# Designing a minibinder against a Bacillales group-specific protein

The target was a group-specific protein from Bacillales, or possibly one domain of it: MFDPTIFENLKVGFENYVYDLDNLSKEVEVVDRQDILDMAVMERKFSITFHLSLLEAVKAEIVLKSSVKDLAAEILESPDGKPGCSLFIYFYKQVHQVEEECKTIQALVEKIWDQEKKPIQTLSFVHDQKPVVFENRIEVSFNRQINEEQMGDIPELIDYVLHTLEQLHKV

The starting minibinder was: HRRRLSPETKREVERIADAYADFLKRRYGYTPGERDRLAAGARRTLESLLEEYSPEDAALILRFFGREAERLEAAR

All the structures and binding effects described here came from computation, with no experimental measurement.

## F23W

F23W made a better predicted binder and became the incumbent. The starting design had no convincing pose, whereas this one docked with Trp23, in the binder's first helix, against the target's Met1. The larger indole probably offered the methionine more nonpolar surface, though there was no reliable Phe23 contact for comparison.

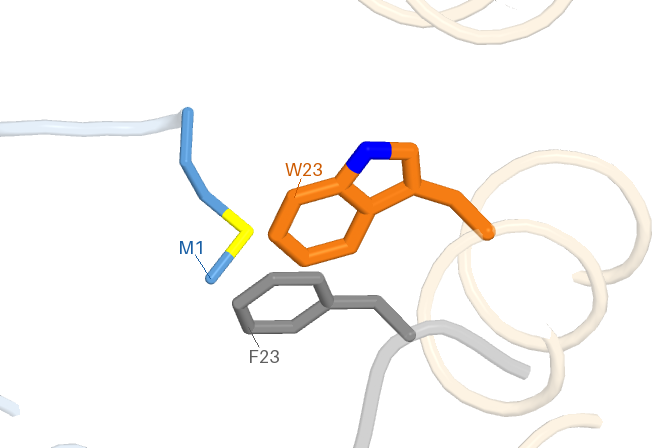
F23W beside the target's Met1, with the old side chain gray, the new one orange and target residues blue. In every panel, a dashed line is a polar contact in that particular model; the text follows the consensus of the predictions, so the two can differ.

## L24Y

L24Y left predicted binding essentially unchanged and was not kept. Like the leucine, Tyr24 lay against the target's Met39, and it added a hydrogen bond to the backbone of target Leu37. However, the binder's Tyr20 lost its hydrogen bond to the Met39 backbone, and its Tyr28 and Tyr30 lost their packing on that residue. Gains and losses may have cancelled.

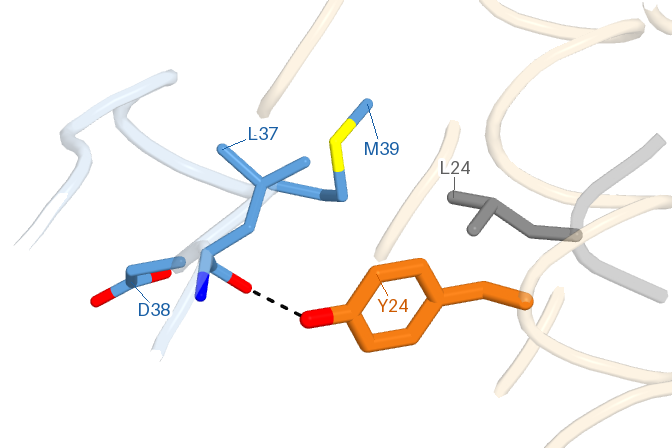
L24Y with the target's Leu37, Asp38 and Met39.

## W23E/Y30L/E52Y

With W23E/Y30L/E52Y, the modelled interaction got much weaker, and the design was discarded. In the incumbent, Trp23 covered the target's Met1, the loop residue Tyr30 met its Met39, and Glu52 in the second helix formed a salt bridge with its Lys69. No reliable pose remained afterwards. A carboxylate would be a poor partner for Met1, but the three replacements could not be judged separately.

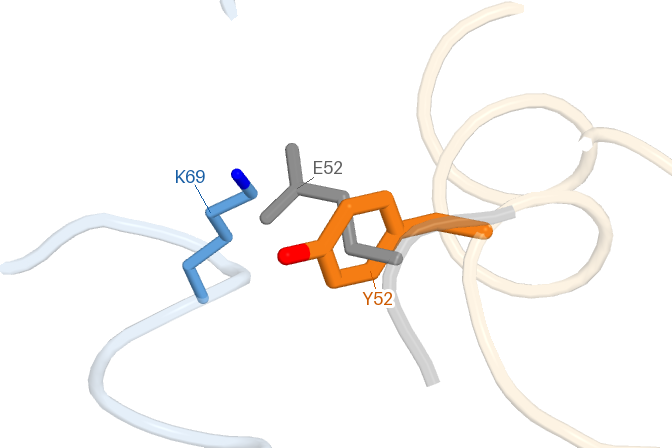
E52Y with the target's Lys69.

## L38F

L38F was expected neither to help nor to hurt, so the leucine stayed. Both side chains, projecting from the binder's second helix, rested on the target's Met39. The site apparently had room for a ring but gained nothing from it.

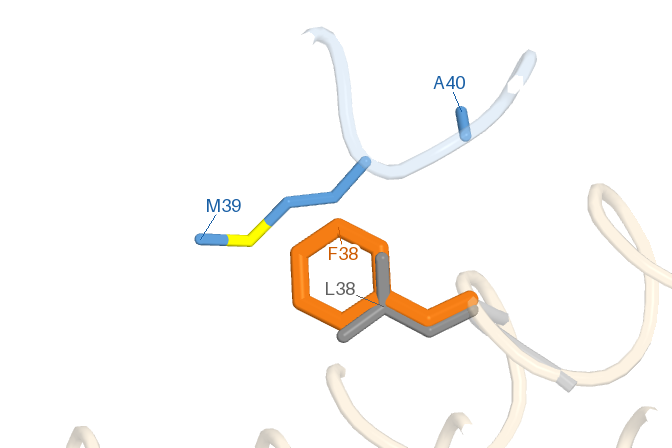
L38F with the target's Met39 and Ala40.

## G41P

G41P was predicted to diminish binding and was dropped. The binder's Gly41 had only grazed the target's Ala40, yet the proline design could not be placed with confidence. Proline lacks the amide hydrogen needed within a helix, so it may have distorted the second helix where it passed the target.

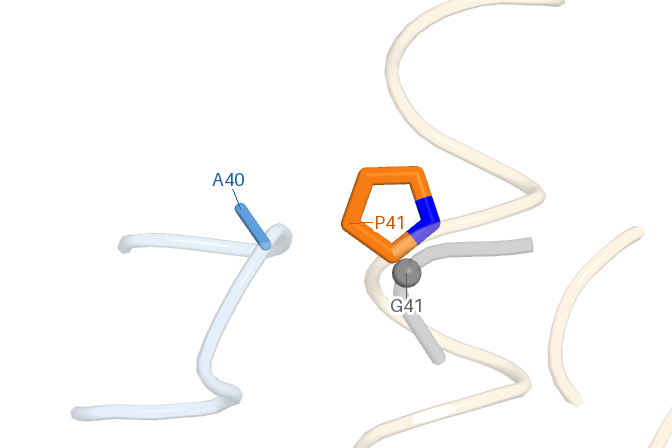
G41P with the target's Ala40.

## Y30F/L49F/E68D

Y30F/L49F/E68D gave a poorer predicted binder, leaving the incumbent in place. The binder's Tyr30 had contacted target Met39, its Leu49 had nestled against Val68, Lys69 and Ala72 on a target helix, and its Glu68 had lain on target Phe2. The new pose was uncertain. Crowding by Phe49 was one possible cause, but so were the missing hydroxyl at 30 and the shorter acid at 68.

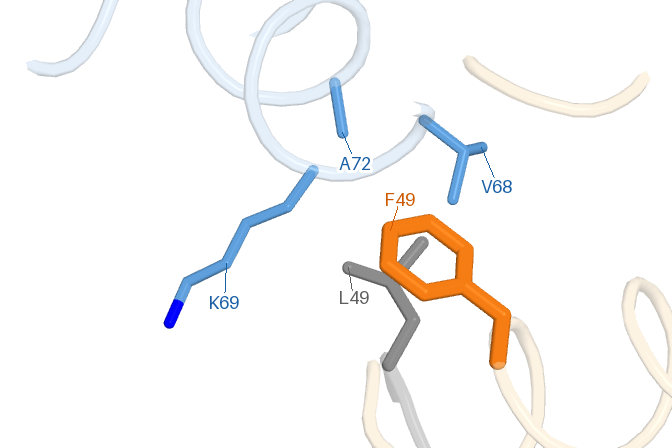
L49F with the target's Val68, Lys69 and Ala72.

## L72F

The modelled interaction got weaker with L72F, which was rejected. Leu72, in the binder's third helix, had just brushed the target's Phe2, and the replacement left no dependable pose. So light a contact did not explain the loss, although a rigid ring may have been hard to accommodate.

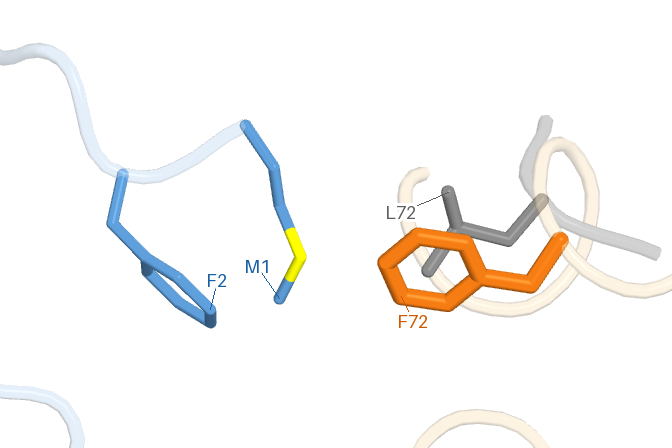
L72F with the target's Met1 and Phe2.

## D57M

D57M was expected to hurt badly and was not carried forward. Asp57, near the beginning of the binder's third helix, had sat against the target's Leu76. Methionine might seem the more natural neighbour for leucine, yet the design had no credible pose. Aspartate often stabilizes the amino end of a helix, so its value may have been structural.

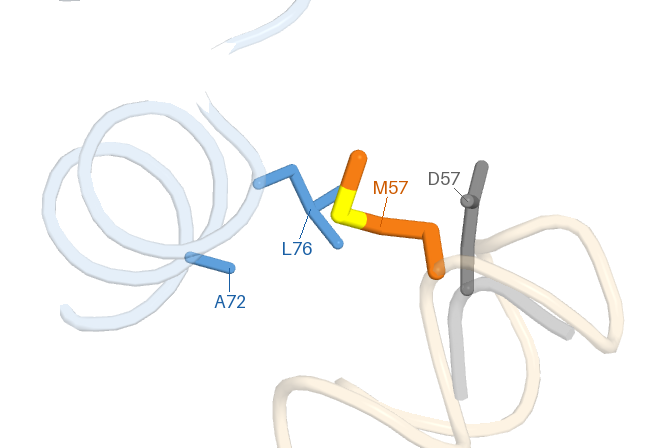
D57M laid onto the earlier design's pose, with the target's Ala72 and Leu76.

## F64Y

F64Y was predicted to boost binding and joined Trp23 in the new incumbent. Phe64, in the binder's third helix, had touched the target's Ile75, while Tyr64 reached Leu71 as well. The binder's Phe65 also picked up target Met42, although its Tyr20 lost contacts with target Phe2 and Met39, and its Tyr28 left Met39. The benefit may have come from a better fit along the target's helix, since no hydrogen bond to the target appeared for the added hydroxyl.

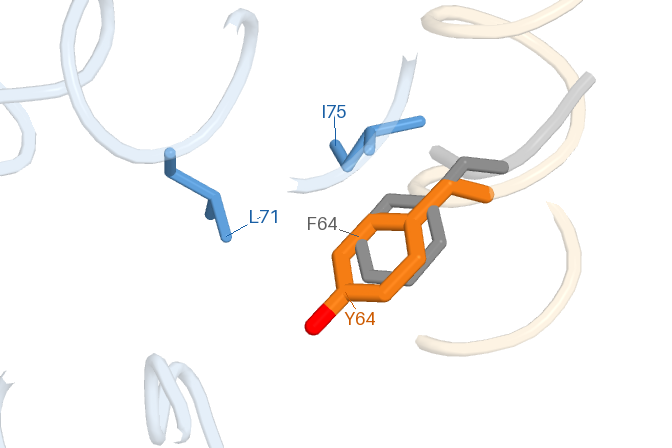
F64Y with the target's Leu71 and Ile75.

## E68V

E68V produced a far poorer predicted binder and was set aside. The binder's Glu68 had been only skimming the target's Met1 and Phe2, but with valine no clear pose emerged. Those contacts hardly accounted for so large an effect. Valine's low helix propensity, or the loss of a charge near the target's amino terminus, might have contributed.

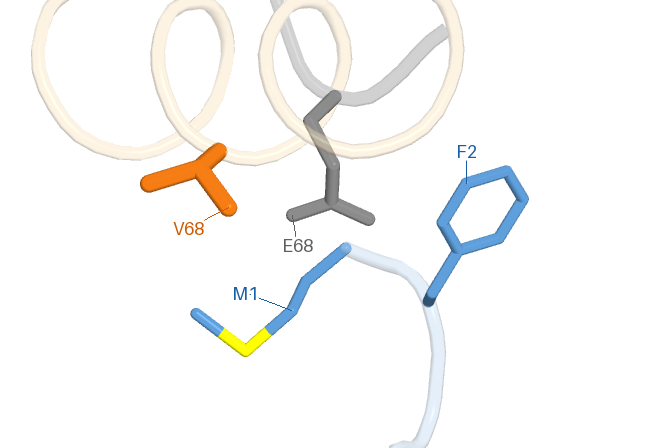
E68V with the target's Met1 and Phe2.

## L24A/A42I/L60K

The modelled interaction got stronger with L24A/A42I/L60K, and all three replacements entered the incumbent. Their own partners were unchanged: Ala24 still met target Met39, Ile42 made the same glancing contacts with target Met39, Ala40 and Met42, and Lys60 still lay on target Leu76, presumably through its aliphatic stem.

The differences appeared elsewhere. The binder's Trp23 gained target Met39 and its Leu38 settled on Met39 and Ala40, while its Phe65 lost target Val68. Shrinking one side chain and enlarging another may have reseated the binder around Met39, but no single replacement could be credited.

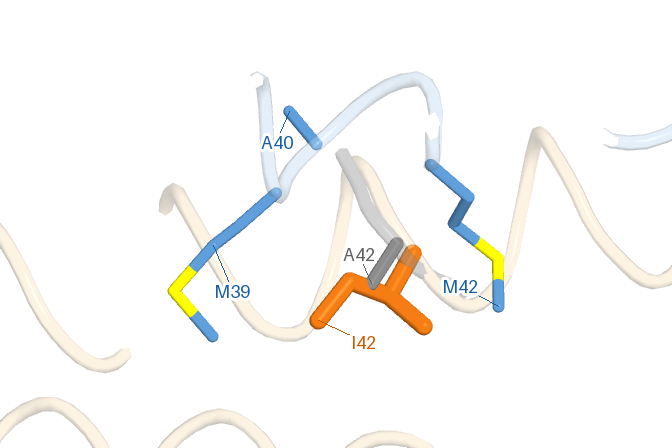
A42I with the target's Met39, Ala40 and Met42.

## Y64L

Y64L was expected to hurt, and the tyrosine was retained. Leu64 still touched the target's Ile75, but the binder's Thr45 lost target Val68 and its Leu72 lost target Met1. Since tyrosine had also outperformed phenylalanine, the longest of these side chains seemed to seat the binder best, with effects beyond its immediate neighbour.

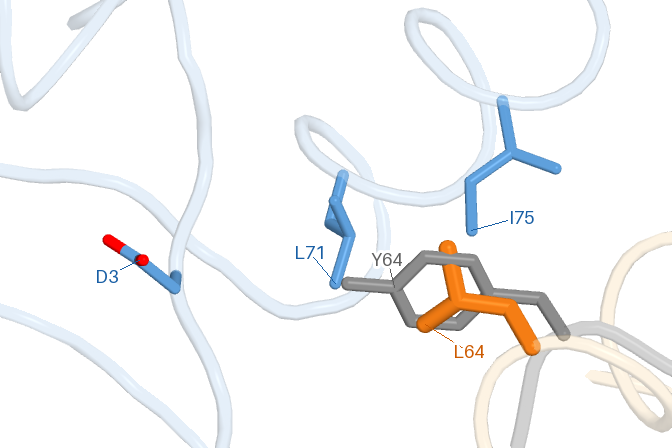
Y64L with the target's Asp3, Leu71 and Ile75.

## Y20Q/L38E/T45V

Y20Q/L38E/T45V was predicted to diminish binding sharply and was abandoned. The binder's Tyr20 had covered target Met1 and Phe2, and its Leu38 target Met39 and Ala40, but neither polar replacement held a steady contact. Thr45 had hydrogen-bonded to the target's Ala40 backbone while packing against its Val41, Met42 and Val68. Valine, lacking the hydroxyl, kept only Met42.

The pose shifted, pulling the binder's Trp23 and Ala24 off their partners and bringing its Glu68 near the like-charged target Glu8. Any of the three replacements could have started that movement.

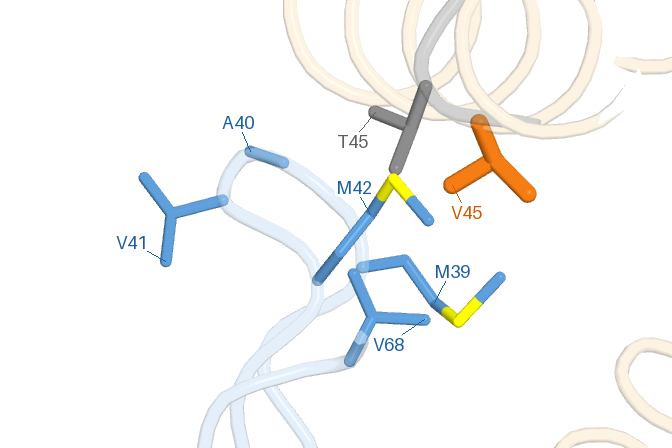
T45V with the target's Met39, Ala40, Val41, Met42 and Val68.

## L38I

L38I made about as good a predicted binder as the incumbent, which stood. Ile38 touched the target's Met39 and Ala40 more lightly than leucine had. Together with the phenylalanine result, this suggested that the position tolerated several hydrophobic shapes.

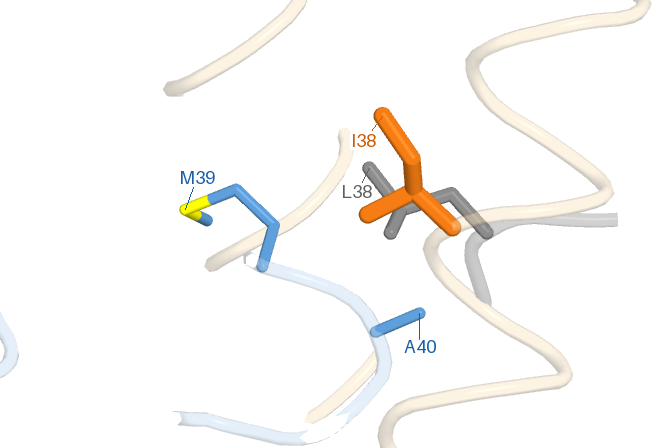
L38I with the target's Met39 and Ala40.

## Y20G

Y20G weakened the modelled interaction greatly and was rejected. The ring that had lain on the target's Met1 and Phe2 was gone, and Gly20 merely grazed its Met39. The binder moved, with Trp23 leaving target Met1 and Met39 for Asp38, and Tyr28 forming a hydrogen bond to that aspartate. These new contacts evidently did not compensate. Tyr20 probably anchored the pose, although glycine could also have loosened the first helix.

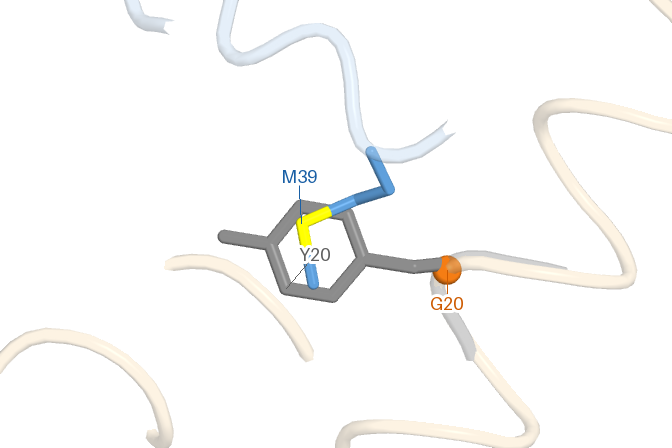
Y20G with the old binder laid onto the new pose, showing the target's Met39.

## L72M

Predicted binding held about level with L72M, and the incumbent was unchanged. The binder's Met72 lay against the target's Met1 as leucine had, and its Tyr20 added a contact with target Met42. A flexible aliphatic chain apparently fitted where phenylalanine, in an earlier background, had not.

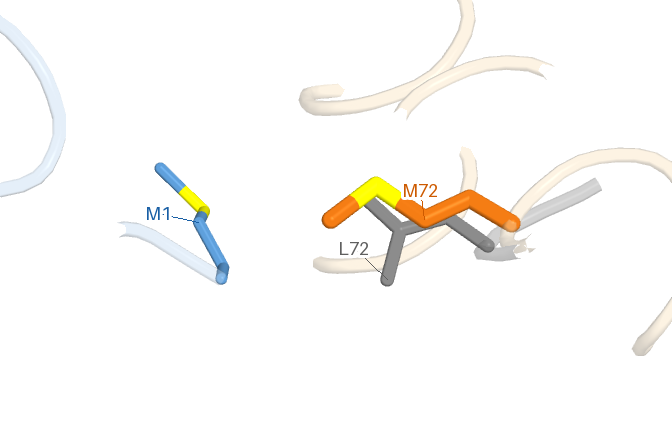
L72M with the target's Met1.

## E52D

E52D had no appreciable effect on the modelled interaction and was not adopted. The shorter Asp52 lost the salt bridge to the target's Lys69 and found no other steady partner. Elsewhere, the binder's Tyr20 gained target Met42 and its Leu72 lost target Met1. The ion pair seemed to contribute little, as is common when water competes for both charges.

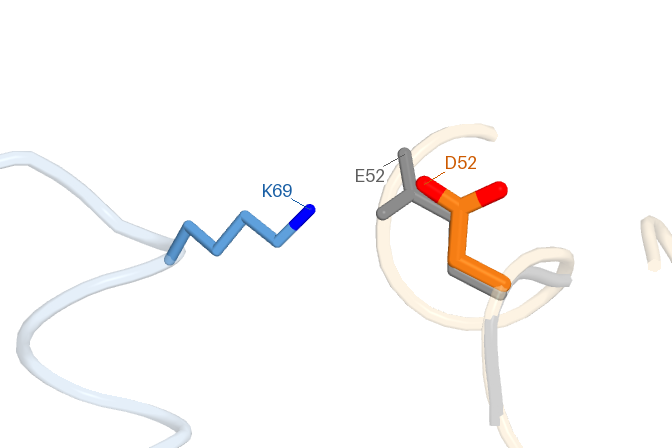
E52D with the target's Lys69.

## W23R/T45M/D57K

W23R/T45M/D57K was a much poorer predicted binder and did not displace the incumbent. Arg23 kept the target's Met1 but lost its Met39. The binder's Met45 still packed against target Val41, Met42 and Val68 but gave up the hydrogen bond to the Ala40 backbone, and its neighbour Leu46 lost target Met42. Lys57 stayed on target Leu76 with the charge reversed. Much of the packing survived, so the missing indole, hydroxyl and carboxylate were all suspects.

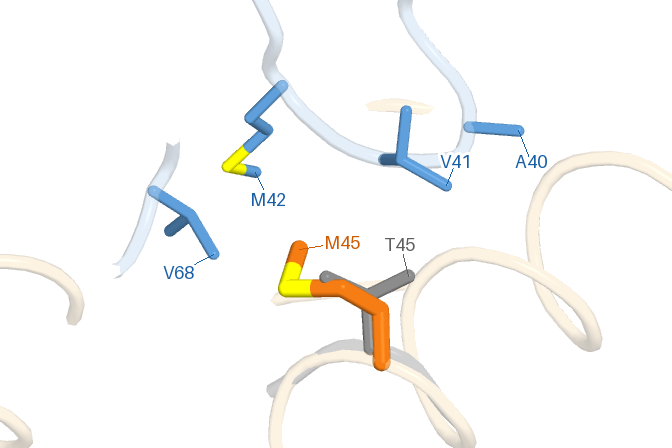
T45M with the target's Ala40, Val41, Met42 and Val68.

## The best design: F23W/L24A/A42I/L60K/F64Y

The best design overall carried F23W/L24A/A42I/L60K/F64Y. It was a far better predicted binder than the start and had a confidently modelled interface.

Its sequence was: HRRRLSPETKREVERIADAYADWAKRRYGYTPGERDRLAAGIRRTLESLLEEYSPEDAAKILRYFGREAERLEAAR

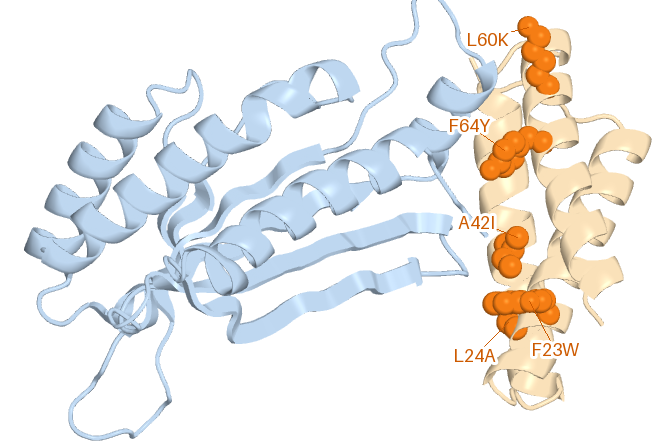
The whole final complex, with the target pale blue, the binder pale orange and the side chains that differ from the start as orange spheres.

## What this target wants from a binder

The predictions favored a largely hydrophobic binder face covering three parts of the target. At the target's Met1 and Phe2, they favored large aromatics in the first helix, with Tyr20 covering both and Trp23 bridging Met1 and Met39. Leucine or methionine served at binder position 72.

Along the target's loop and strand from Met39 to Met42, the binder needed no more than alanine at 24, alongside Ile42, and accepted leucine, isoleucine or phenylalanine at 38. Leu46 and Phe65 also packed here. Thr45 combined packing with a hydrogen bond to the target backbone, though its importance was never tested alone.

On the target's helix from Val68 to Leu76, the binder's Leu49, Tyr53, Lys60, Ile61 and Tyr64 supplied packing, with tyrosine favored over phenylalanine or leucine at 64. The salt bridge from binder Glu52 appeared dispensable.

The predictions argued against glycine at binder position 20, proline at 41 and phenylalanine at 72. Charged residues at 23 fared badly too, though only in combined replacements. They also favored keeping Asp57 and Glu68, because hydrophobic replacements at both were expected to hurt greatly despite the nonpolar target residues beside them.